# Designing a minibinder against a PqqD family protein

The target is a PqqD family protein from Bradyrhizobium.

Target sequence: MALTTTVPQLISQQFDSEVVLANYQNGVYYNLDGSAAQIWLGLKANRTVEEIARALADTTGDDPASIAQAVQAFTDSMLAEGLIAEGTADARLETWAPVLSGAFVTPEFQRFDNLRELLLMDPVHDAGEEGWPLREPHDG

Starting binder sequence: NPTEEEALARLRRREKFFEENELSGEELEFMEPVILNFLEVYRSFPKAVREARALLDRIRAAQ

Co-folded model of the target and the binder:
């Protein structure tokens, strides 16, 4: 099964060693760092799960079988969440290697689904226009 | 476990991205919710909140 990080409703941005993913149709956001970010970036570089797991084991020096199981499980969770999909859209980069320090940590993504509510609590545009307050509380 | 120093470092990575690139409208629209998410996560750190709001204002003004 070929996997792609190119998902139509999903926007991604790398900030140094971190990746943020956002589904702009439903306002759900995800933070990836550490091993989670490197797995996603490996997929974006068109590496297989096996290639990514091997690179992580080489980089960290931790148990390859445990890392392979963790990479597969995390890939499954990203697929279930819609953060990656079946497809062949990603271009293969000539070079890619994970950038990690320290021991391997089980990858997880953080999920935030309250950003639409946050936007409603901090409206900006009406503060600078006339007609404030919008109601007329006068009785007389 | 996060500290305000860690929050500020995370914010500076986002600020660096904003400052060092010519961002498209789509990229600017993406950055707004990124900073709003930061504000929610780190709402207890007053310096980080202040700086994140300043960055958010700059992102909104660039749109």
């Amino acid at each position: 099964m070929a996997l792609t990080t190119t998902v139509p409703q999903l926007i991604s941005q790398q900030f140094d060693s971190e990746v943020v993913l956002a589904n702009y149709q439903n306002g759900v956001y995800y933070n990836l760092d550490g091993s989670a970010a490197q797995i996603w970036l490996g997929l974006k570089a068109n590496r297989t799960v096996e290639e990514i797991a091997r690179a992580l084991a080489d980089t960290t020096g931790d148990d390859p079988a445990s890392i392979a199981q963790a990479v597969q499980a995390f890939t499954d969770s990203m697929l279930a969440e819609g953060l990656i999909a079946e497809g062949t859209a990603d271009a293969r980069l000539e070079t890619w290697a994970p950038v990690l320090s320290g021991a391997f940590v089980t990858p997880e993504f953080q999920r935030f689904d309250n950003l639409r509510e946050l936007l409603l609590m901090d409206p900006v545009h009406d503060a600078g226009e006339e007609g404030w307050p919008l109601r007329e509380p006068h009785d007389g | 476990n996060p500290t305000e120093e860690e929050a500020l470092a995370r914010l500076r990575r986002r600020e660096k991205f904003f400052e060092e690139n010519e961002l498209s409208g789509e990229e600017l629209e993406f950055m707004e919710p990124v900073i709003l998410n930061f504000l929610e996560v780190y709402r207890s750190f007053p310096k980080a909140v202040r700086e994140a709001r300043a960055l958010l204002d700059r992102i909104r003004a660039a749109q």

Every structure and every effect on binding described here comes from computation, not from experiment.

## Helix 2 and the target's Tyr29

The first candidate is P33V. The binder's Pro33, in helix 2, rests against the target's Tyr29. The mutation is predicted to improve binding a great deal, and it becomes the best design so far. Val33 keeps Tyr29 and adds the target's Leu115, while the binder settles into a new position and its Phe30 loses the target's Phe15. Valine offers a compact, branched hydrocarbon to these nonpolar neighbors. It also restores the backbone NH that proline lacks, so better helix geometry may contribute.

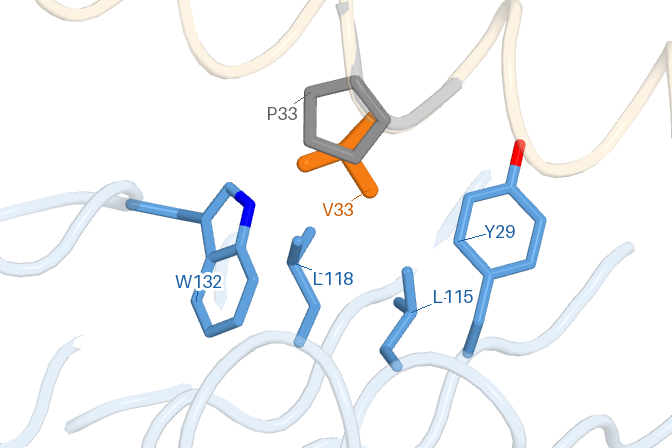
P33V near the target's Tyr29, Leu115, Leu118 and Trp132, with the old side chain in gray, the new one in orange and target residues in blue. The close-ups each come from a single predicted structure, whose polar contacts are dashed; only those that persist from model to model count as bonds in the text.

V33M puts a longer, flexible side chain in place of the valine that touches Tyr29 and Leu115. It makes predicted binding much weaker, and Val33 stays. Met33 keeps both contacts and extends to the target's Tyr24 and Leu118, while the binder's Phe17, Asn21 and Glu22 pick up the target's Arg135. More contacts need not mean a better fit: the site may suit a short side chain and accommodate a long one only at a cost.

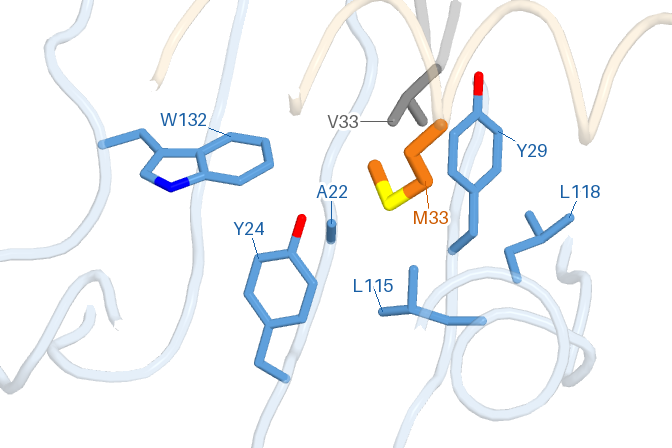
V33M among the target's Tyr24, Tyr29, Leu115 and Leu118.

## The target's strand from Ile11 to Ala22

R13Q changes a helix 1 arginine that lies against the target's Asp16 and forms a salt bridge with its Glu18. This variant is expected to bind the target much worse and is set aside. Gln13 still touches Asp16, but the salt bridge is gone. The binder moves, its Arg14 loses a hydrogen bond to the target's Asn31, and its Val34 gains the target's Val20. The likely lesson is that a neutral amide cannot replace a positive charge beside this acidic patch.

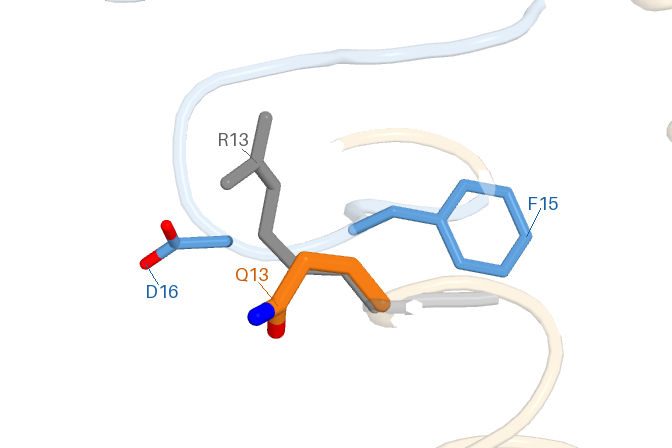
R13Q beside the target's Phe15 and Asp16.

M31L alters a helix 2 methionine that contacts the target's Phe15. In terms of predicted binding, it is a step backward from the best design so far, so Met31 remains. Leu31 also contacts Phe15, and the binder's Asn37 gains the target's Leu118. The contacts do not explain the loss.

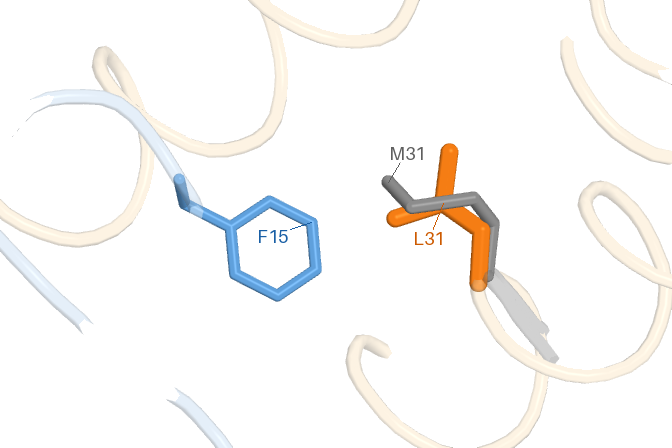
M31L next to the target's Phe15.

F30D replaces a helix 2 aromatic ring that lies across the target's Ile11, Gln13, Val20 and Ala22. It is predicted to weaken binding to the target greatly and is not kept. Of those partners, Asp30 retains only Ile11. It instead forms hydrogen bonds with the target's Tyr24 and His138 and a salt bridge with Arg135, while the binder is displaced and its Val33 leaves Tyr29. These polar bonds apparently cannot repay the loss of a large ring covering a mostly nonpolar surface.

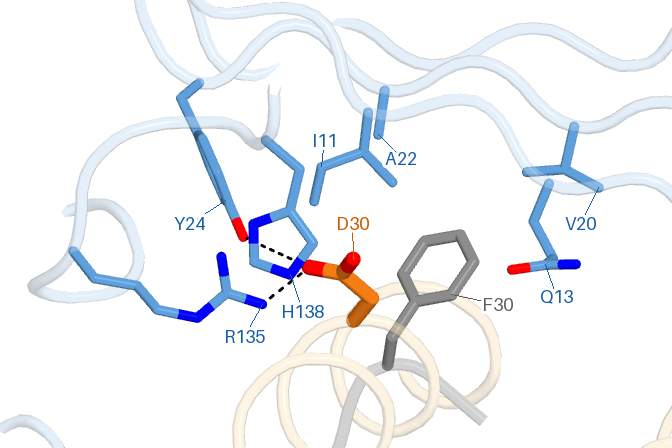
F30D with the target's Ile11, Gln13, Val20, Ala22, Tyr24, Arg135 and His138.

## Helix 2 near the target's Asn114 and Leu118

E40N changes a helix 2 glutamate that only grazes the target's Asn114. It makes little or no difference to computed binding, and Glu40 is retained. Asn40 lies against the target's Leu118, but neither this contact nor the removal of the charge seems to matter much, as might be expected at the rim of an interface.

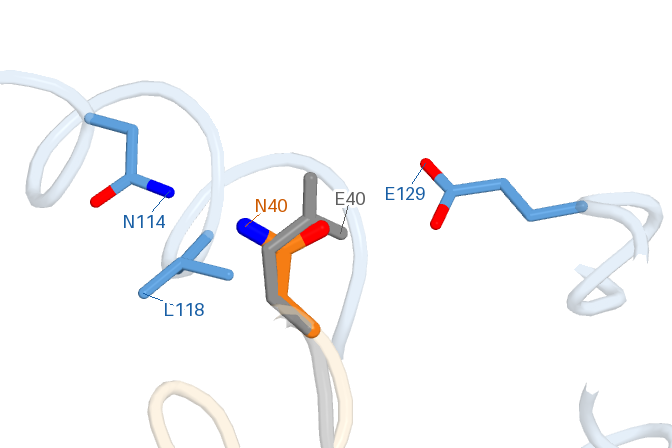
E40N near the target's Asn114, Leu118 and Glu129.

N37Q adds a methylene group to a helix 2 residue that now touches the target's Tyr29. It makes predicted binding stronger and joins P33V in the best design so far. Gln37 keeps Tyr29, reaches the target's Phe112 and Leu118, and forms a hydrogen bond with Asn114. The extra length plausibly lets its carbon stem meet the nonpolar residues while the neutral amide finds a polar partner.

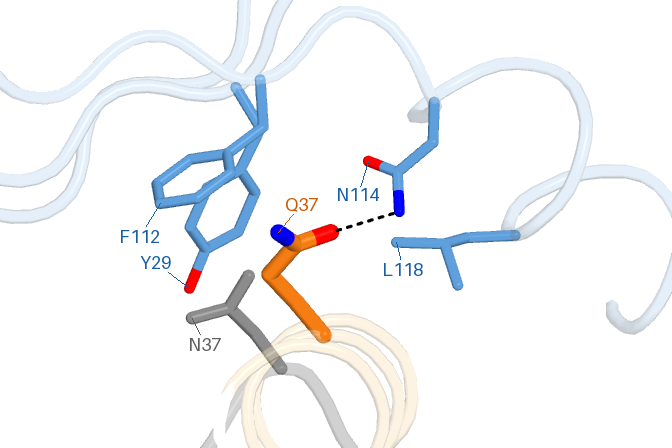
N37Q among the target's Tyr29, Phe112, Asn114 and Leu118.

E27L/L36I combines two mutations in helix 2. The binder's Glu27 contacts the target's Leu134 and forms a salt bridge with Arg135, while its Leu36 just brushes the target's Leu118 and Met121. The variant is predicted to bind the target worse, and neither mutation is carried forward. The binder sits differently, with Leu27 only skimming the target's Gln13 and Ile36 in faint contact with Leu118 and Trp132. The lost salt bridge is a reasonable suspect, but isoleucine also favors helices less than leucine does, and this candidate cannot separate the two effects.

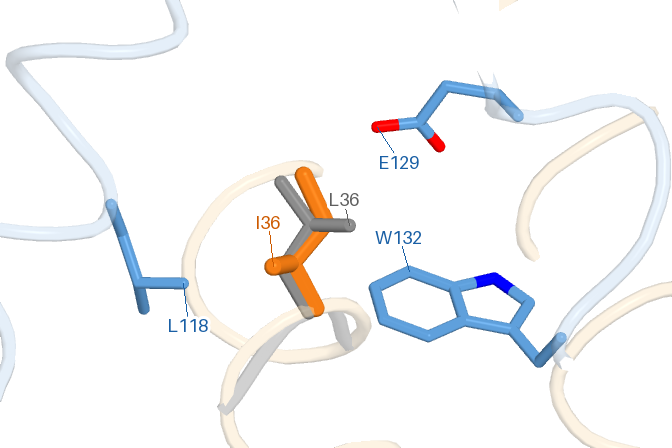
L36I near the target's Leu118, Glu129 and Trp132.

## Helix 1 at the target's Glu18, and the rim of helix 2

R10Y/R14K changes two arginines in helix 1. The binder's Arg10 lies against the target's Glu18, forms salt bridges with Glu18 and Asp33, and makes a hydrogen bond to Gln110. Its Arg14 contacts the target's Phe15 and also pairs with Glu18. In predicted binding, this candidate is a large step backward from the best design so far, and it is dropped. The complex cannot be modelled reliably, so there are no new contacts to read. Tyrosine removes a charge, while lysine keeps one with less reach and fewer hydrogen bond donors. Either change could be responsible.

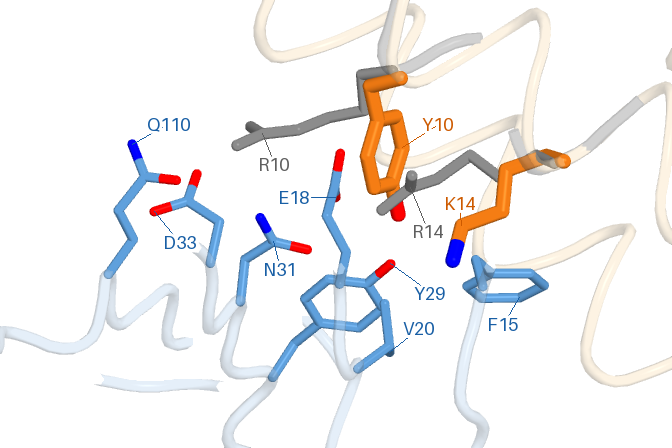
R10Y/R14K near the target's Phe15, Glu18, Asp33 and Gln110, with the variant overlaid on the earlier design's pose.

E40Y places an aromatic ring where the binder's Glu40 grazes the target's Asn114. It is predicted to leave binding to the target essentially unchanged and is not adopted here. Tyr40 likewise makes only glancing contact with Asn114. Together with E40N, this suggests a position that tolerates quite different side chains.

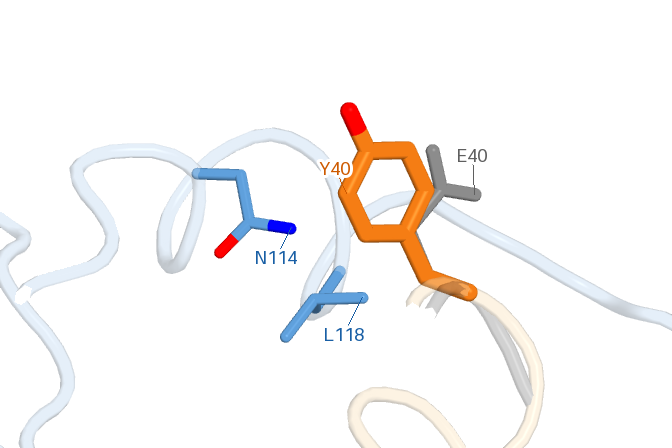
E40Y beside the target's Asn114 and Leu118.

R14Y replaces the helix 1 arginine that touches the target's Phe15 and forms a salt bridge with Glu18. On its own, it is expected to impair binding severely, and the best design so far stands. No dependable bound structure emerges. Tyrosine cannot form the salt bridge, which may matter in this sequence, but without a structure the cause is uncertain.

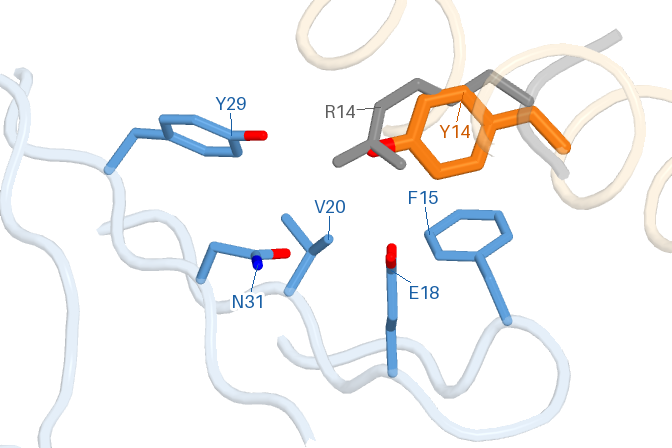
R14Y near the target's Phe15, Glu18, Val20, Tyr29 and Asn31.

R10H/E27I changes a charged residue on each of two helices. The binder's Arg10 engages the target's Glu18, Asp33 and Gln110, and its Glu27 engages Leu134 and Arg135. The pair makes predicted binding much weaker and is discarded. The binder's placement is again too uncertain to interpret. Histidine is shorter than arginine and mostly neutral, and isoleucine is uncharged, so salt bridges are probably lost at both sites. Neither mutation can be blamed alone.

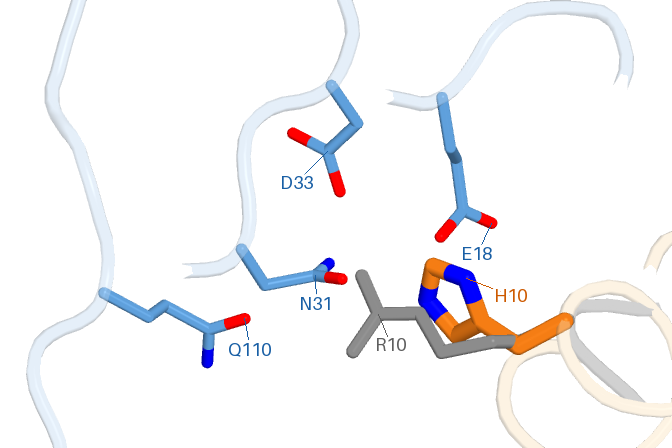
R10H near the target's Glu18, Asn31, Asp33 and Gln110, with the variant overlaid on the earlier design's pose.

R14T puts a small polar residue in place of the arginine that spans the target's Phe15 and Glu18. This variant is predicted to bind the target far worse and is also left behind. It yields no trustworthy model of the complex. Threonine may be too short to reach both partners, and its branching next to the backbone is unfavorable in a helix.

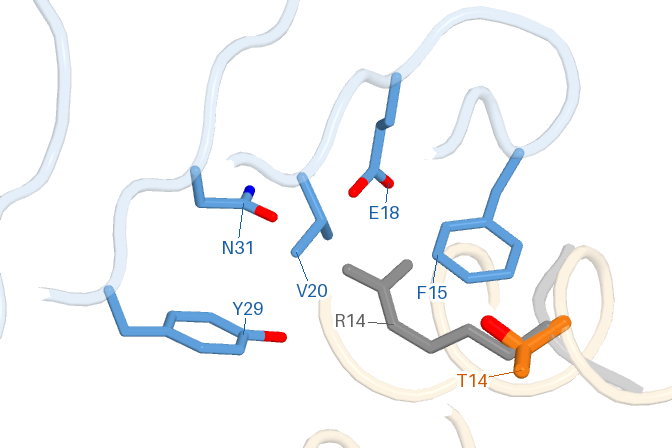
R14T near the target's Phe15, Glu18 and Val20, with the variant overlaid on the earlier design's pose.

## The middle of helix 2

V33Y enlarges the binder's Val33, which in the current model lightly touches the target's Leu115, Leu118 and Leu119. In terms of predicted binding, it falls far behind the best design so far, so valine stays. Tyr33 presses more closely against Leu115 and Leu119, but the binder's Gln37 loses the target's Phe112. As with methionine, a larger residue seems to gain local contact at the expense of the overall fit.

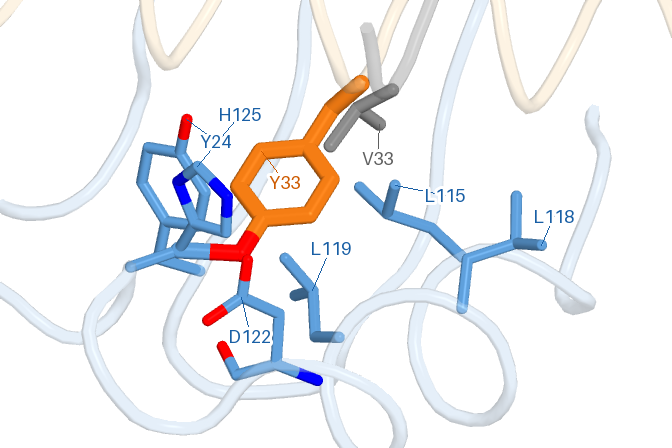
V33Y among the target's Tyr24, Leu115, Leu118, Leu119 and Asp122.

Q37D replaces the glutamine that contacts the target's Tyr29, Phe112 and Leu118 and makes a hydrogen bond to Asn114. It is expected to weaken binding to the target sharply and is rejected. The bound arrangement cannot be predicted with confidence. Aspartate gives up the reach that distinguished glutamine from asparagine and brings a negative charge to largely nonpolar surroundings, both of which probably hurt.

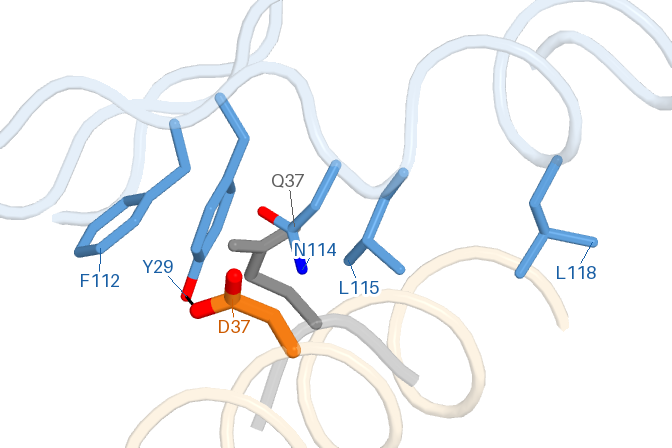
Q37D with the target's Tyr29, Phe112, Asn114, Leu115 and Leu118.

## Helices 1 and 2 together

R14Y/E40Y combines two mutations already seen singly. The binder's Arg14 touches the target's Phe15 and pairs with Glu18, while its Glu40 grazes Asn114. The combination is predicted to improve binding and becomes the best design so far. Tyr14 lies against Phe15 and Glu18 and makes a hydrogen bond to Glu18, and the binder's Arg13 gains a salt bridge with the target's Asp33. Tyr40 still only brushes Asn114.

A ring beside Phe15 and a hydroxyl beside Glu18 make chemical sense, and Arg13 may compensate for the missing charge. Yet R14Y alone is predicted to be very harmful and E40Y alone neutral. The contacts do not explain why they fare better together, so the gain belongs to the pair and deserves some caution.

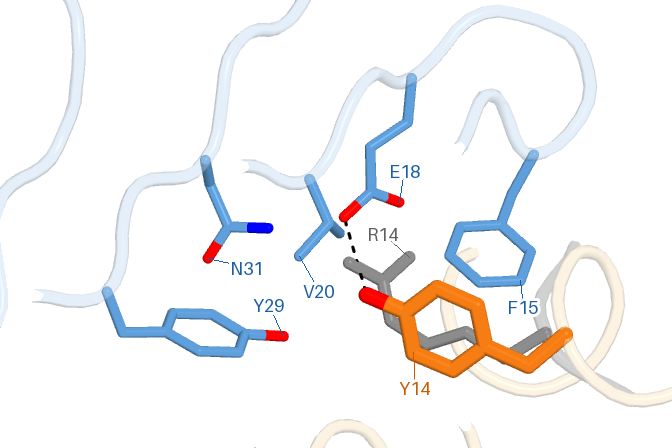
R14Y near the target's Phe15, Glu18, Val20, Tyr29 and Asn31.

## What this target wants from a binder

The best design overall carries R14Y/P33V/N37Q/E40Y. It is predicted to bind far better than the starting design, with a confidently modelled interface.

Final binder sequence: NPTEEEALARLRRYEKFFEENELSGEELEFMEVVILQFLYVYRSFPKAVREARALLDRIRAAQ

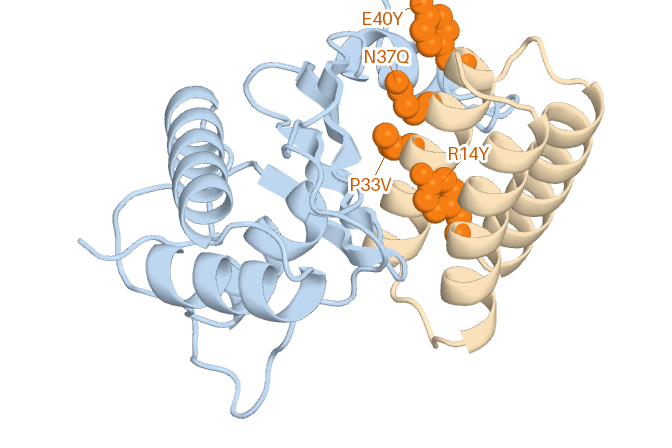
The whole final complex, with the target in pale blue, the binder in pale orange and the side chains that differ from the start as orange spheres.

On helix 1, the predictions favor positive charge facing the target's Glu18 and Asp33, supplied by Arg10 and Arg13. The evidence is direct for Arg13, whereas Arg10 is changed only alongside other residues. Position 14 appears to need a side chain long enough to meet both Phe15 and Glu18: arginine, or tyrosine when Tyr40 accompanies it.

On helix 2, they favor a large nonpolar residue, Phe30, over the target's Ile11, Val20 and Ala22, a compact valine at position 33 near Tyr29, and a neutral glutamine at position 37 that reaches Phe112 and Asn114. Methionine is preferred to leucine at position 31. Position 40 is tolerant when changed alone, but it can alter the effect of another mutation.

The binder's Phe17, Val34, Val41 and Arg60 also contact the target in the final model but are untested, as is its Glu32, which sits close to the like charge of the target's Asp122. The predictions argue against aspartate at positions 30 and 37, bulky residues at 33, threonine at 14, and loss of the positive charge at 13.